# Editing a nanobody against an Entomomonas cupin protein

The binder, a 123-residue nanobody, covers a patch of β-strands and adjoining loops where charged and hydrophobic side chains mix. Its target is a quercetin 2,3-dioxygenase C-terminal cupin domain-containing protein from Entomomonas, possibly represented here by a single domain. All structures and outcomes below are computed, and none has been measured.

Target: MNHKQISIRGCILCIGNGVEDDTFTNPNKNVGEINHYIFPILGSGSVSNGQKSLLLEEGKLTDLTAFVGNEINYQVAKESEWVAFNSLLERTMNVQIITETPTNLYKNDLEETIFVALKGEVTINEKSLLPFKSGRLFKSNKATIILNENSILAAITFKE

Starting nanobody: QVQLVESGGGLAQAGGSLRLSCAASGRTSSIAEYAWFRQPPGKEREFVAAGNWDMSRTYYADSVKGRFTISRDNAKNTVYLQMNSLKPEDTAVYYCAAALEYGFGQPEAYDYWGQGTQVTVSS

Co-folded model of the target and the binder:
């Protein structure tokens, strides 16, 4: 399996392609309550820690933060694509996946939002965000978000 | 650390042209976006133009579209703002800014700022 790591403000993204039976190394296994999420961009699968299994569905964000174990095994579809989000700062991280152009302006009065495009091109305040490029929206500021066809955007926030 | 130094401001007549320069030095390889902002007299700083590091994507405030052009000379590590068809309302202190991640025109999202250069446009 090919893995790539991209560091963005407060988060590490692990990006990879699936094979039938694959093991993904979790950088925060056994370390506190560090948020960990996985999002299948293409394909589906499952993850197991020997006691429990979770279904990984294409287009659905799965929270693995409490999914701690001695050994974590991933079983993903052949030629799947996925991204894992790992918090760097031991702060509570929330990830929202946006797949359709919102009808309202984006605004968060409480927290700064980090936008990262996961697929396709996303326009934020008339500026293009290409896959795995990121941008910052300070709290209380507004953003017009436009997704091109087959685009996926992640909105990442951190709670103090 | 990045340092930004603007030059090229001054007095112009309405309808005239000026070109602003922003020399960037230091650890500039990590910069994702360069921008120009301006602060008109008695008003808050407002977005003018931005471009990614290689200027393959550029963006403009509505008030300057078609008149202003942002560009960059990689060899000189210098960002430019070409200002044509100047109007009295273009009078402002112009600032160069740089961001490590896309700033979306928000002054708060730019990590580095120049000292500013005055542009005055008279009738």
């Amino acid at each position: 399996m090919n893995h790539k790591q991209i560091s963005i403000r407060g988060c590490i993204l692990c990006i990879g392609n699936g094979v039938e039976d694959d093991t993904f190394t979790n950088p925060n296994k056994n370390v506190g309550e560090i948020n960990h999420y996985i999002f299948p961009i293409l394909g589906s699968g499952s993850v197991s820690n020997g006691q429990k299994s979770l279904l990984l569905e294409e287009g659905k964000l799965t929270d693995l933060t409490a999914f701690v174990g001695n050994e974590i095994n991933y079983q993903v579809a052949k030629e799947s694509e996925w991204v894992a989000f790992n918090s760097l700062l031991e702060r509570t991280m929330n990830v929202q996946i946006i797949t359709e152009t919102p009808t309202n302006l984006y605004k968060n009065d409480l927290e700064e939002t980090i936008f990262v495009a996961l697929k396709g091109e996303v326009t934020i305040n008339e500026k293009s965000l290409l896959p795995f490029k990121s941008g910052r929206l300070f709290k209380s500021n507004k953003a017009t978000i436009i997704l091109n066809e087959n685009s996926i955007l992640a909105a990442i926030t951190f709670k103090e | 650390q990045v340092q930004l130094v603007e030059s090229g401001g001054g007095l112009a007549q309405a309808g005239g042209s000026l070109r602003l320069s922003c020399a960037a030095s230091g650890r500039t390889s990590s910069i994702a976006e360069y921008a120009w902002f301006r602060q008109p007299p008695g008003k808050e700083r407002e977005f003018v133009a931005a471009g990614n590091w290689d200027m393959s994507r550029t963006y403009y405030a509505d008030s300057v579209k078609g008149r202003f052009t942002i560009s960059r000379d990689n060899a000189k590590n210098t960002v430019y703002l070409q200002m044509n068809s100047l109007k009295p309302e273009d009078t402002a202190v112009y600032y160069c800014a740089a961001a490590l991640e896309y700033g979306f025109g928000q002054p708060e999202a730019y990590d580095y700022w120049g000292q500013g250069t005055q542009v005055t446009v008279s009738s």

Numbering is sequential along each chain rather than by an antibody scheme. Edits are always in the binder, and each variant is made from the best design so far.

## 1. E101D/F104L

In CDR3, Glu101 forms a salt bridge and a hydrogen bond with target Arg9, while Phe104 lies against Ile124, Lys127, Gly135 and Arg136. If tested, this variant should come out behind the starting design. No reliable binding pose emerges. Leucine may cover that patch less well than a flat ring, though the two edits cannot be separated here.

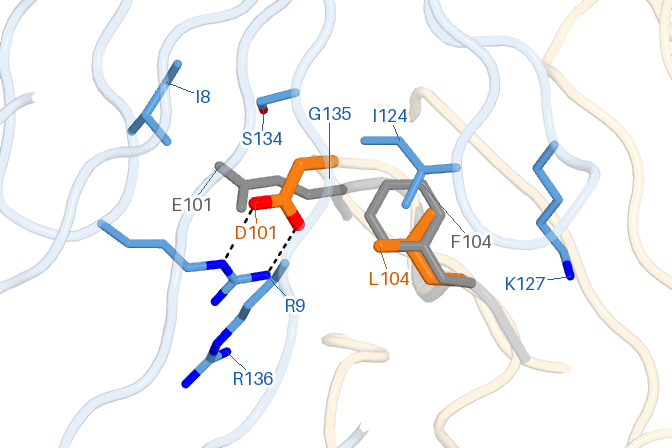
E101D/F104L near target Arg9, Ile124 and Arg136, with old side chains gray, new ones orange and target residues blue. Only one of the repeated predictions is pictured each time, with dashes for its possible hydrogen bonds; only those that persist from model to model count as bonds in the text.

## 2. Y59S/E108L

Tyr59 in CDR2 rests on target Glu126 and Lys127 and hydrogen-bonds to the Ser128 backbone; Glu108 in CDR3 touches Phe138. The predicted interaction suffers, and the binder's placement becomes uncertain. Serine plausibly leaves the surface under the tyrosine ring uncovered.

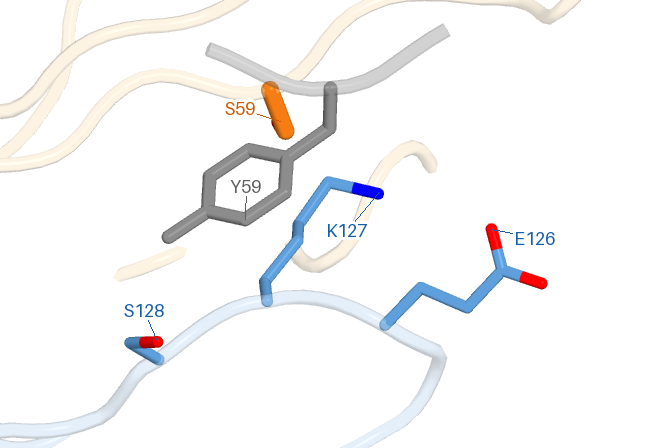
Y59S beside target Glu126, Lys127 and Ser128.

## 3. Y59N/G103Y

This variant replaces the Tyr59 ring over target Glu126 and Lys127, along with CDR3 Gly103, which grazes Arg136. Carrying these edits, the binder is impaired in predicted binding and has no settled orientation. Asparagine offers less packing surface, and tyrosine may crowd the loop at 103.

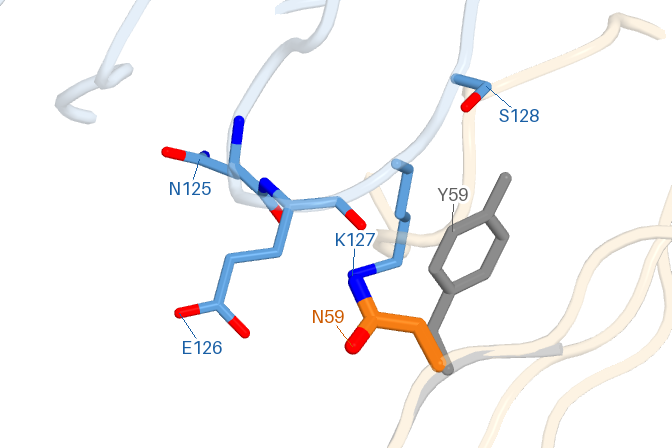
Y59N overlaid on the earlier pose, near target Asn125 to Ser128.

## 4. Y59D/F104V

Both edits remove aromatic rings that flank target Lys127. In the model, the pair seems to disfavor complex formation, leaving no dependable geometry. Shorter side chains probably lose packing, and Asp59 could be repelled by target Glu126.

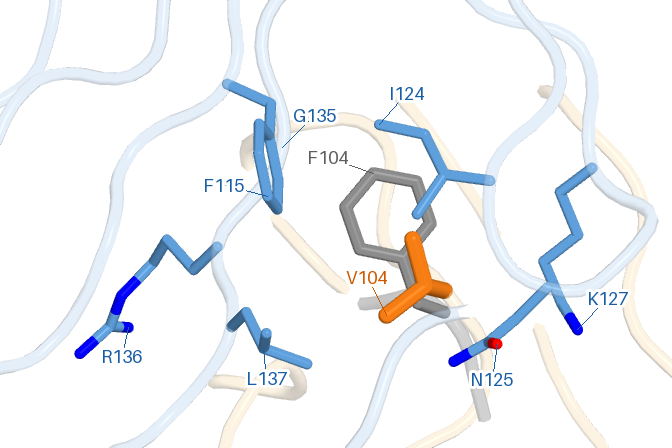
F104V overlaid on the earlier pose, near target Phe115, Ile124 and Arg136.

## 5. Y59K/Y102K

Lysines replace Tyr59, over target Glu126 and Lys127, and CDR3 Tyr102, which touches Leu129 and pairs its backbone with Ser134 and Arg136. The change hurts predicted binding. No clear pose remains, perhaps because the added positive charges sit poorly near target Lys127.

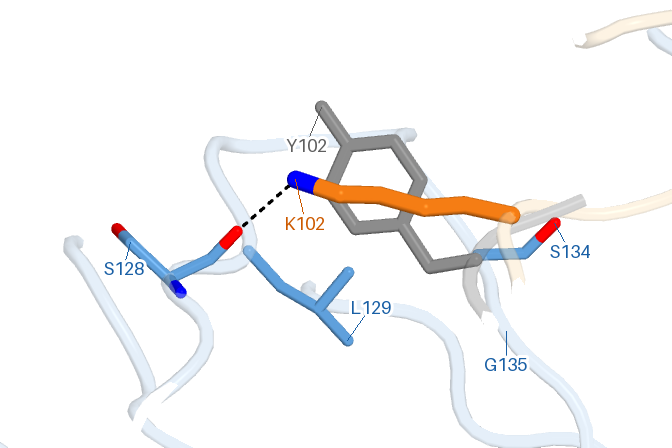
Y102K beside target Ser128, Leu129 and Ser134.

## 6. G105Q/Q106I

In CDR3, Gly105 brushes target Lys127. Gln106 hydrogen-bonds to Asn141 and the backbones of Arg136 and Phe138, and leans on Leu137. This variant is expected to trail the best design so far, and its docking is unresolved. Isoleucine cannot make those side-chain hydrogen bonds, and losing glycine may strain the loop.

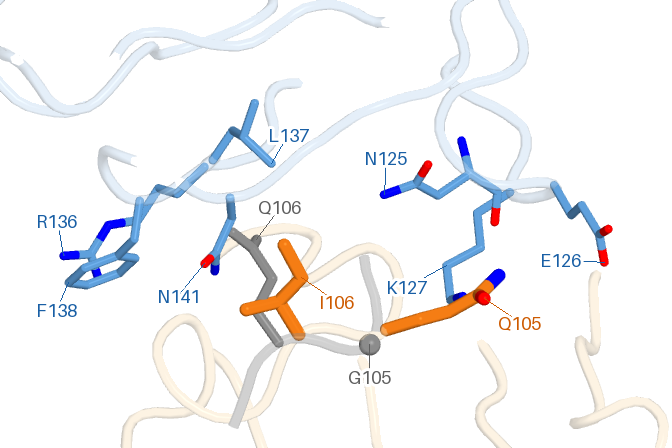
G105Q/Q106I overlaid on the earlier pose, near target Lys127, Phe138 and Asn141.

## 7. F104G/D111I

Phe104 covers the patch around target Ile124, and CDR3 Asp111 forms a salt bridge with Arg9. The modelled interaction suffers, with no convincing arrangement of the chains. Losing the ring, the charge pair or both could account for this.

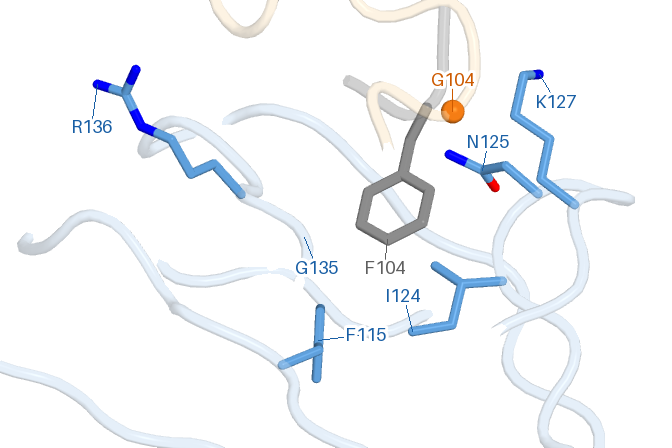
F104G overlaid on the earlier pose, near target Ile124, Lys127 and Arg136.

## 8. Y102F/F104I

Tyr102, against target Leu129, loses its hydroxyl, and Phe104, against Ile124 and Gly135, becomes a branched aliphatic residue. The binder is impaired in computed binding and cannot be placed reliably. Hydrophobicity alone may be insufficient at 104, although Phe102 could also contribute.

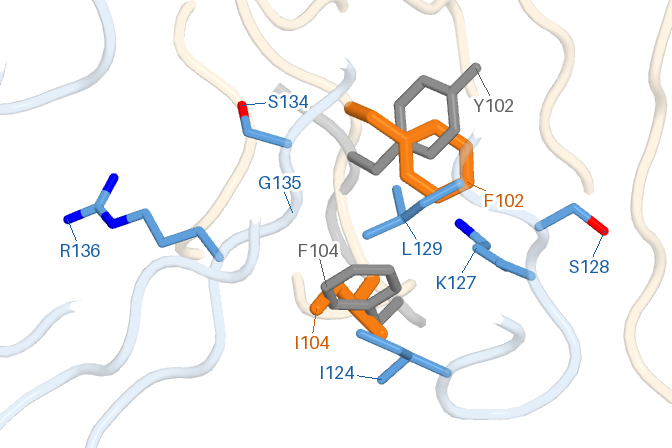
Y102F/F104I near target Ile124, Leu129 and Arg136.

## 9. G105S/A109V

Two small CDR3 residues grow: Gly105, at the edge of target Lys127, and Ala109, against Phe138. The pair is predicted to disfavor complex formation. No trustworthy pose results, which may mean the loop has little spare room.

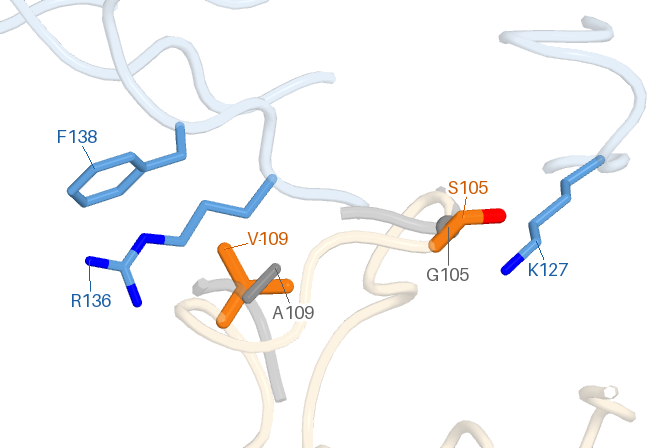
G105S/A109V near target Lys127, Arg136 and Phe138.

## 10. Y59F/Y102Q

Tyr59 gives up its hydroxyl near target Ser128, and glutamine replaces the Tyr102 ring beside Leu129. The change hurts modelled binding and leaves the pose in doubt. A lost hydrogen bond or a poorly fitting glutamine is possible, but the contacts do not settle it.

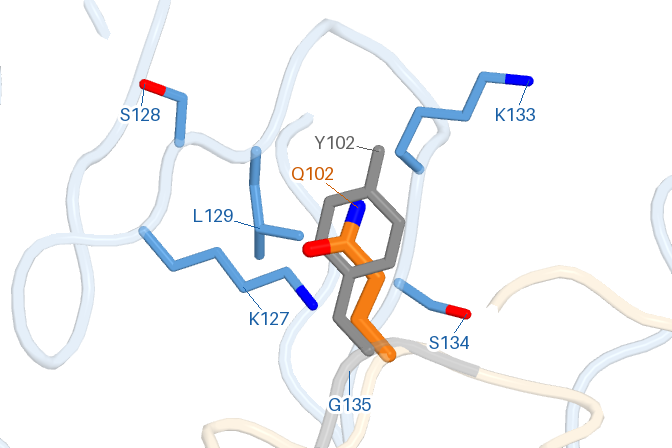
Y102Q near target Lys127, Leu129 and Ser134.

## 11. Y59E/G105D

Acids replace Tyr59, which lies on target Glu126 and Lys127, and Gly105, which skims Lys127. This variant should come out behind the best design so far, and no stable placement is predicted. Any attraction to Lys127 apparently fails to offset the loss of the ring, the glycine or both.

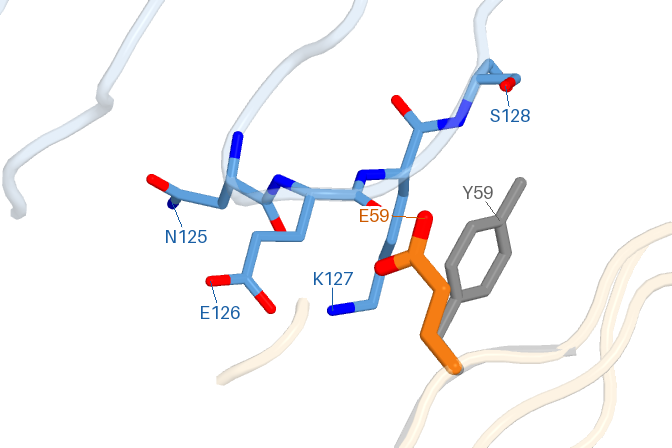
Y59E overlaid on the earlier pose, near target Glu126, Lys127 and Ser128.

## 12. G105D/E108G

Gly105, near target Lys127, gains a side chain, while Glu108 loses the one touching Phe138. The predicted interaction suffers, again without a well-defined complex. Moving the glycine may reshape CDR3, and packing against Phe138 is probably lost.

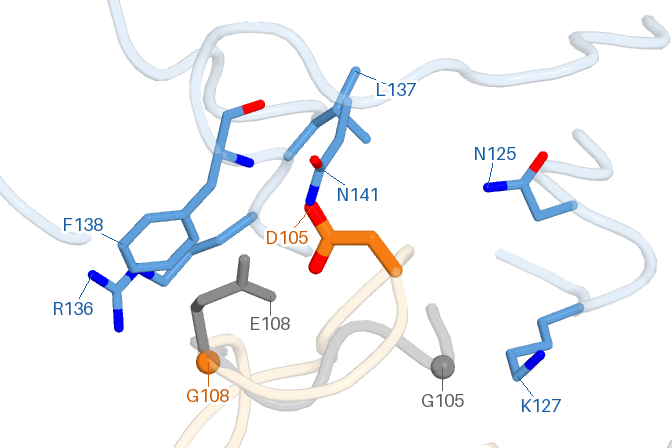
G105D/E108G overlaid on the earlier pose, near target Lys127, Phe138 and Asn141.

## 13. L100I/F104S

CDR3 Leu100 makes only glancing contact with target Arg9, whereas Phe104 packs broadly from Ile124 to Arg136. The binder is impaired in predicted binding, with no credible pose. Putting a small polar residue in place of the ring is the likelier cause, though it is not isolated.

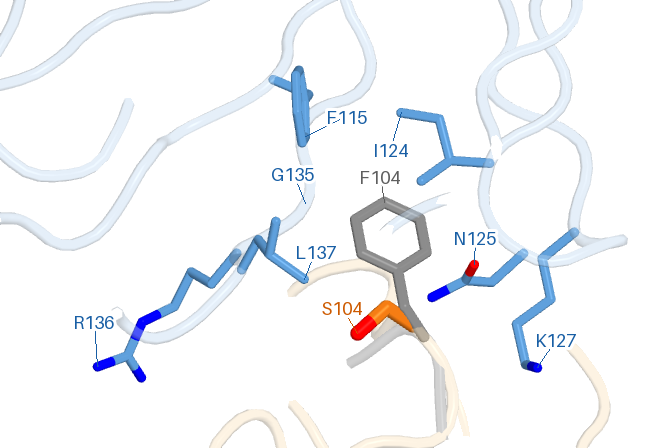
F104S overlaid on the earlier pose, near target Ile124, Gly135 and Arg136.

## 14. R57S/Y102S

Arg57 in CDR2 forms a salt bridge with target Glu121 and touches Ser128 and Leu130; Tyr102 rests on Leu129. In the model, the pair seems to favor complex formation, and this variant becomes the best design so far.

Ser57 hydrogen-bonds to the target Ser128 backbone and, through its own backbone, to Lys127. Ser102 packs against Lys127 and keeps the backbone pairing with Ser134 and Arg136. Elsewhere, binder Glu33 gains a salt bridge with Lys127, Phe104 reaches Phe115, and Glu101 touches Gly135 but loses its hydrogen bond to the Arg9 backbone. The smaller side chains may let the loops settle around Lys127, though neither edit can be credited alone.

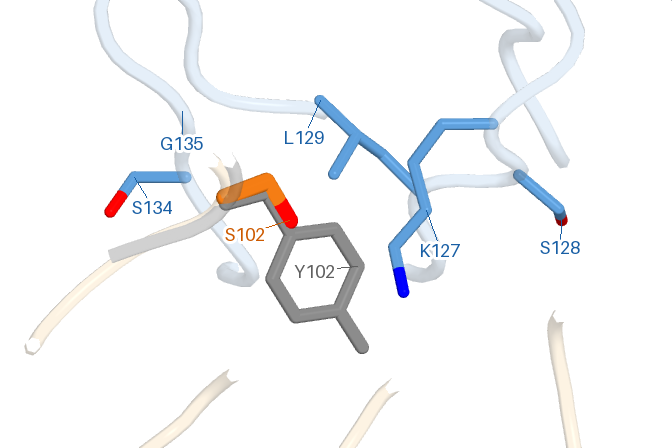
Y102S near target Lys127, Leu129 and Ser134.

## 15. L100M/E108R

On the R57S/Y102S background, these edits replace Leu100, at the fringe of target Arg9, and Glu108, against Phe138. The change helps predicted binding, and both edits are carried forward.

Arg108 keeps the Phe138 contact and adds a salt bridge with target Glu111. Met100 remains peripheral, and binder Glu101 loses its Gly135 contact. Reversing the charge near Glu111 is the likelier source of the gain, but it is not tested separately.

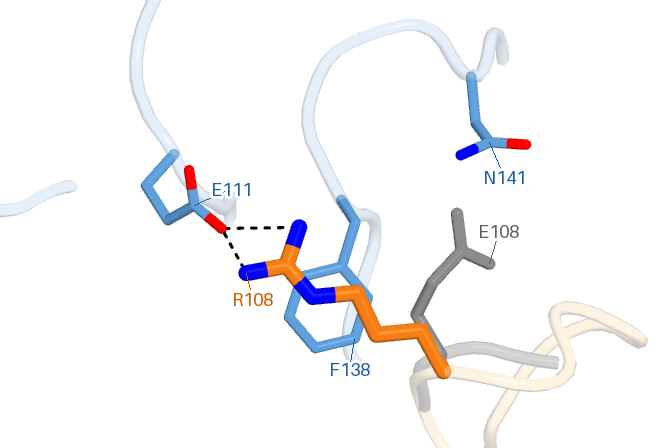
E108R near target Glu111, Phe138 and Asn141.

## 16. A32D/E101D

Ala32 in CDR1 has no steady contact, while Glu101 pairs with target Arg9 and touches Arg136. If tested, this variant should come out ahead of the best design so far, and both edits are kept.

Asp32 forms a salt bridge with target Lys133. Asp101 retains the Arg9 salt bridge, hydrogen-bonds to Ser134 and packs against Ser134 and Gly135. Binder Ser102 trades its packing on Lys127 for a hydrogen bond. Both acids appear to suit this basic surface. The presence of E101D here points to F104L as the liability in variant 1, although the backgrounds differ.

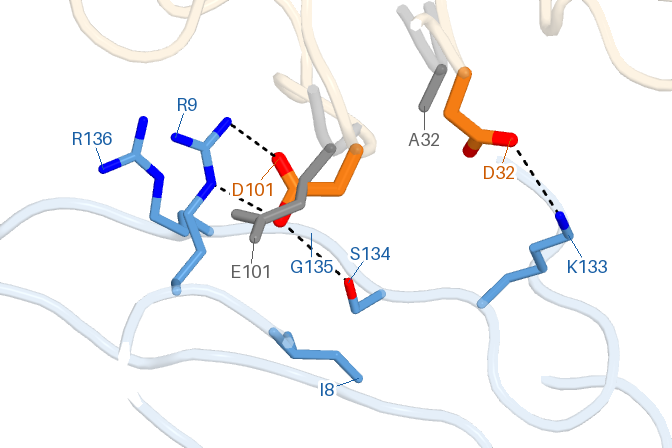
A32D/E101D near target Arg9, Lys133 and Ser134.

## The final design

The overall best design is variant 16, carrying A32D/R57S/L100M/E101D/Y102S/E108R. It is predicted to bind far better than the starting nanobody, though its modelled interface is only moderately certain.

Final nanobody: QVQLVESGGGLAQAGGSLRLSCAASGRTSSIDEYAWFRQPPGKEREFVAAGNWDMSSTYYADSVKGRFTISRDNAKNTVYLQMNSLKPEDTAVYYCAAAMDSGFGQPRAYDYWGQGTQVTVSS

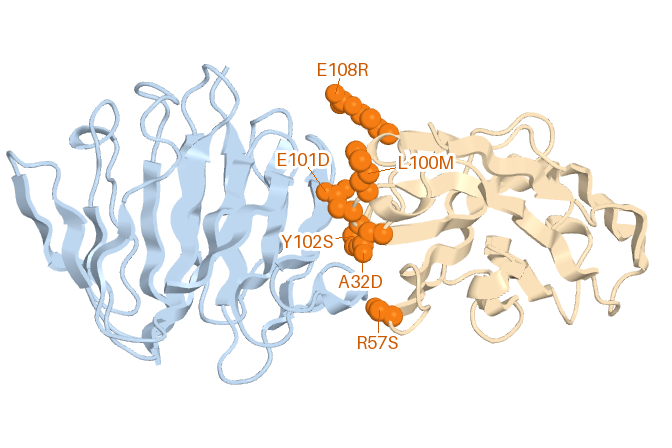
The final complex, with the target pale blue, the binder pale orange and side chains that differ from the start as orange spheres.

## What this target wants from a binder

The predictions favor a CDR3 that pairs its backbone with target Ser134 and Arg136, lays Phe104 over Ile124 and Gly135, and hydrogen-bonds through Gln106 to Arg136, Phe138 and Asn141. In CDR2, they favor Tyr59 over target Glu126 and Lys127. Small polar serines at binder positions 57 and 102 work well together.

Around this core, the models favor matched charges. Binder Asp32 meets Lys133, Glu33 meets Lys127, Asp101 meets Arg9, and Asp111 meets both Arg9 and Arg136. Binder Arg108 and framework Lys65 face the target acids Glu111 and Glu126, respectively.

The predictions argue against replacing Tyr59, Phe104 or Gly105, since every variant that does so fares worse. With thinner evidence, they also discourage enlarging Gly103 or Ala109 and making Gln106 or Asp111 hydrophobic. All edits come in pairs, so these single-position preferences remain inferences.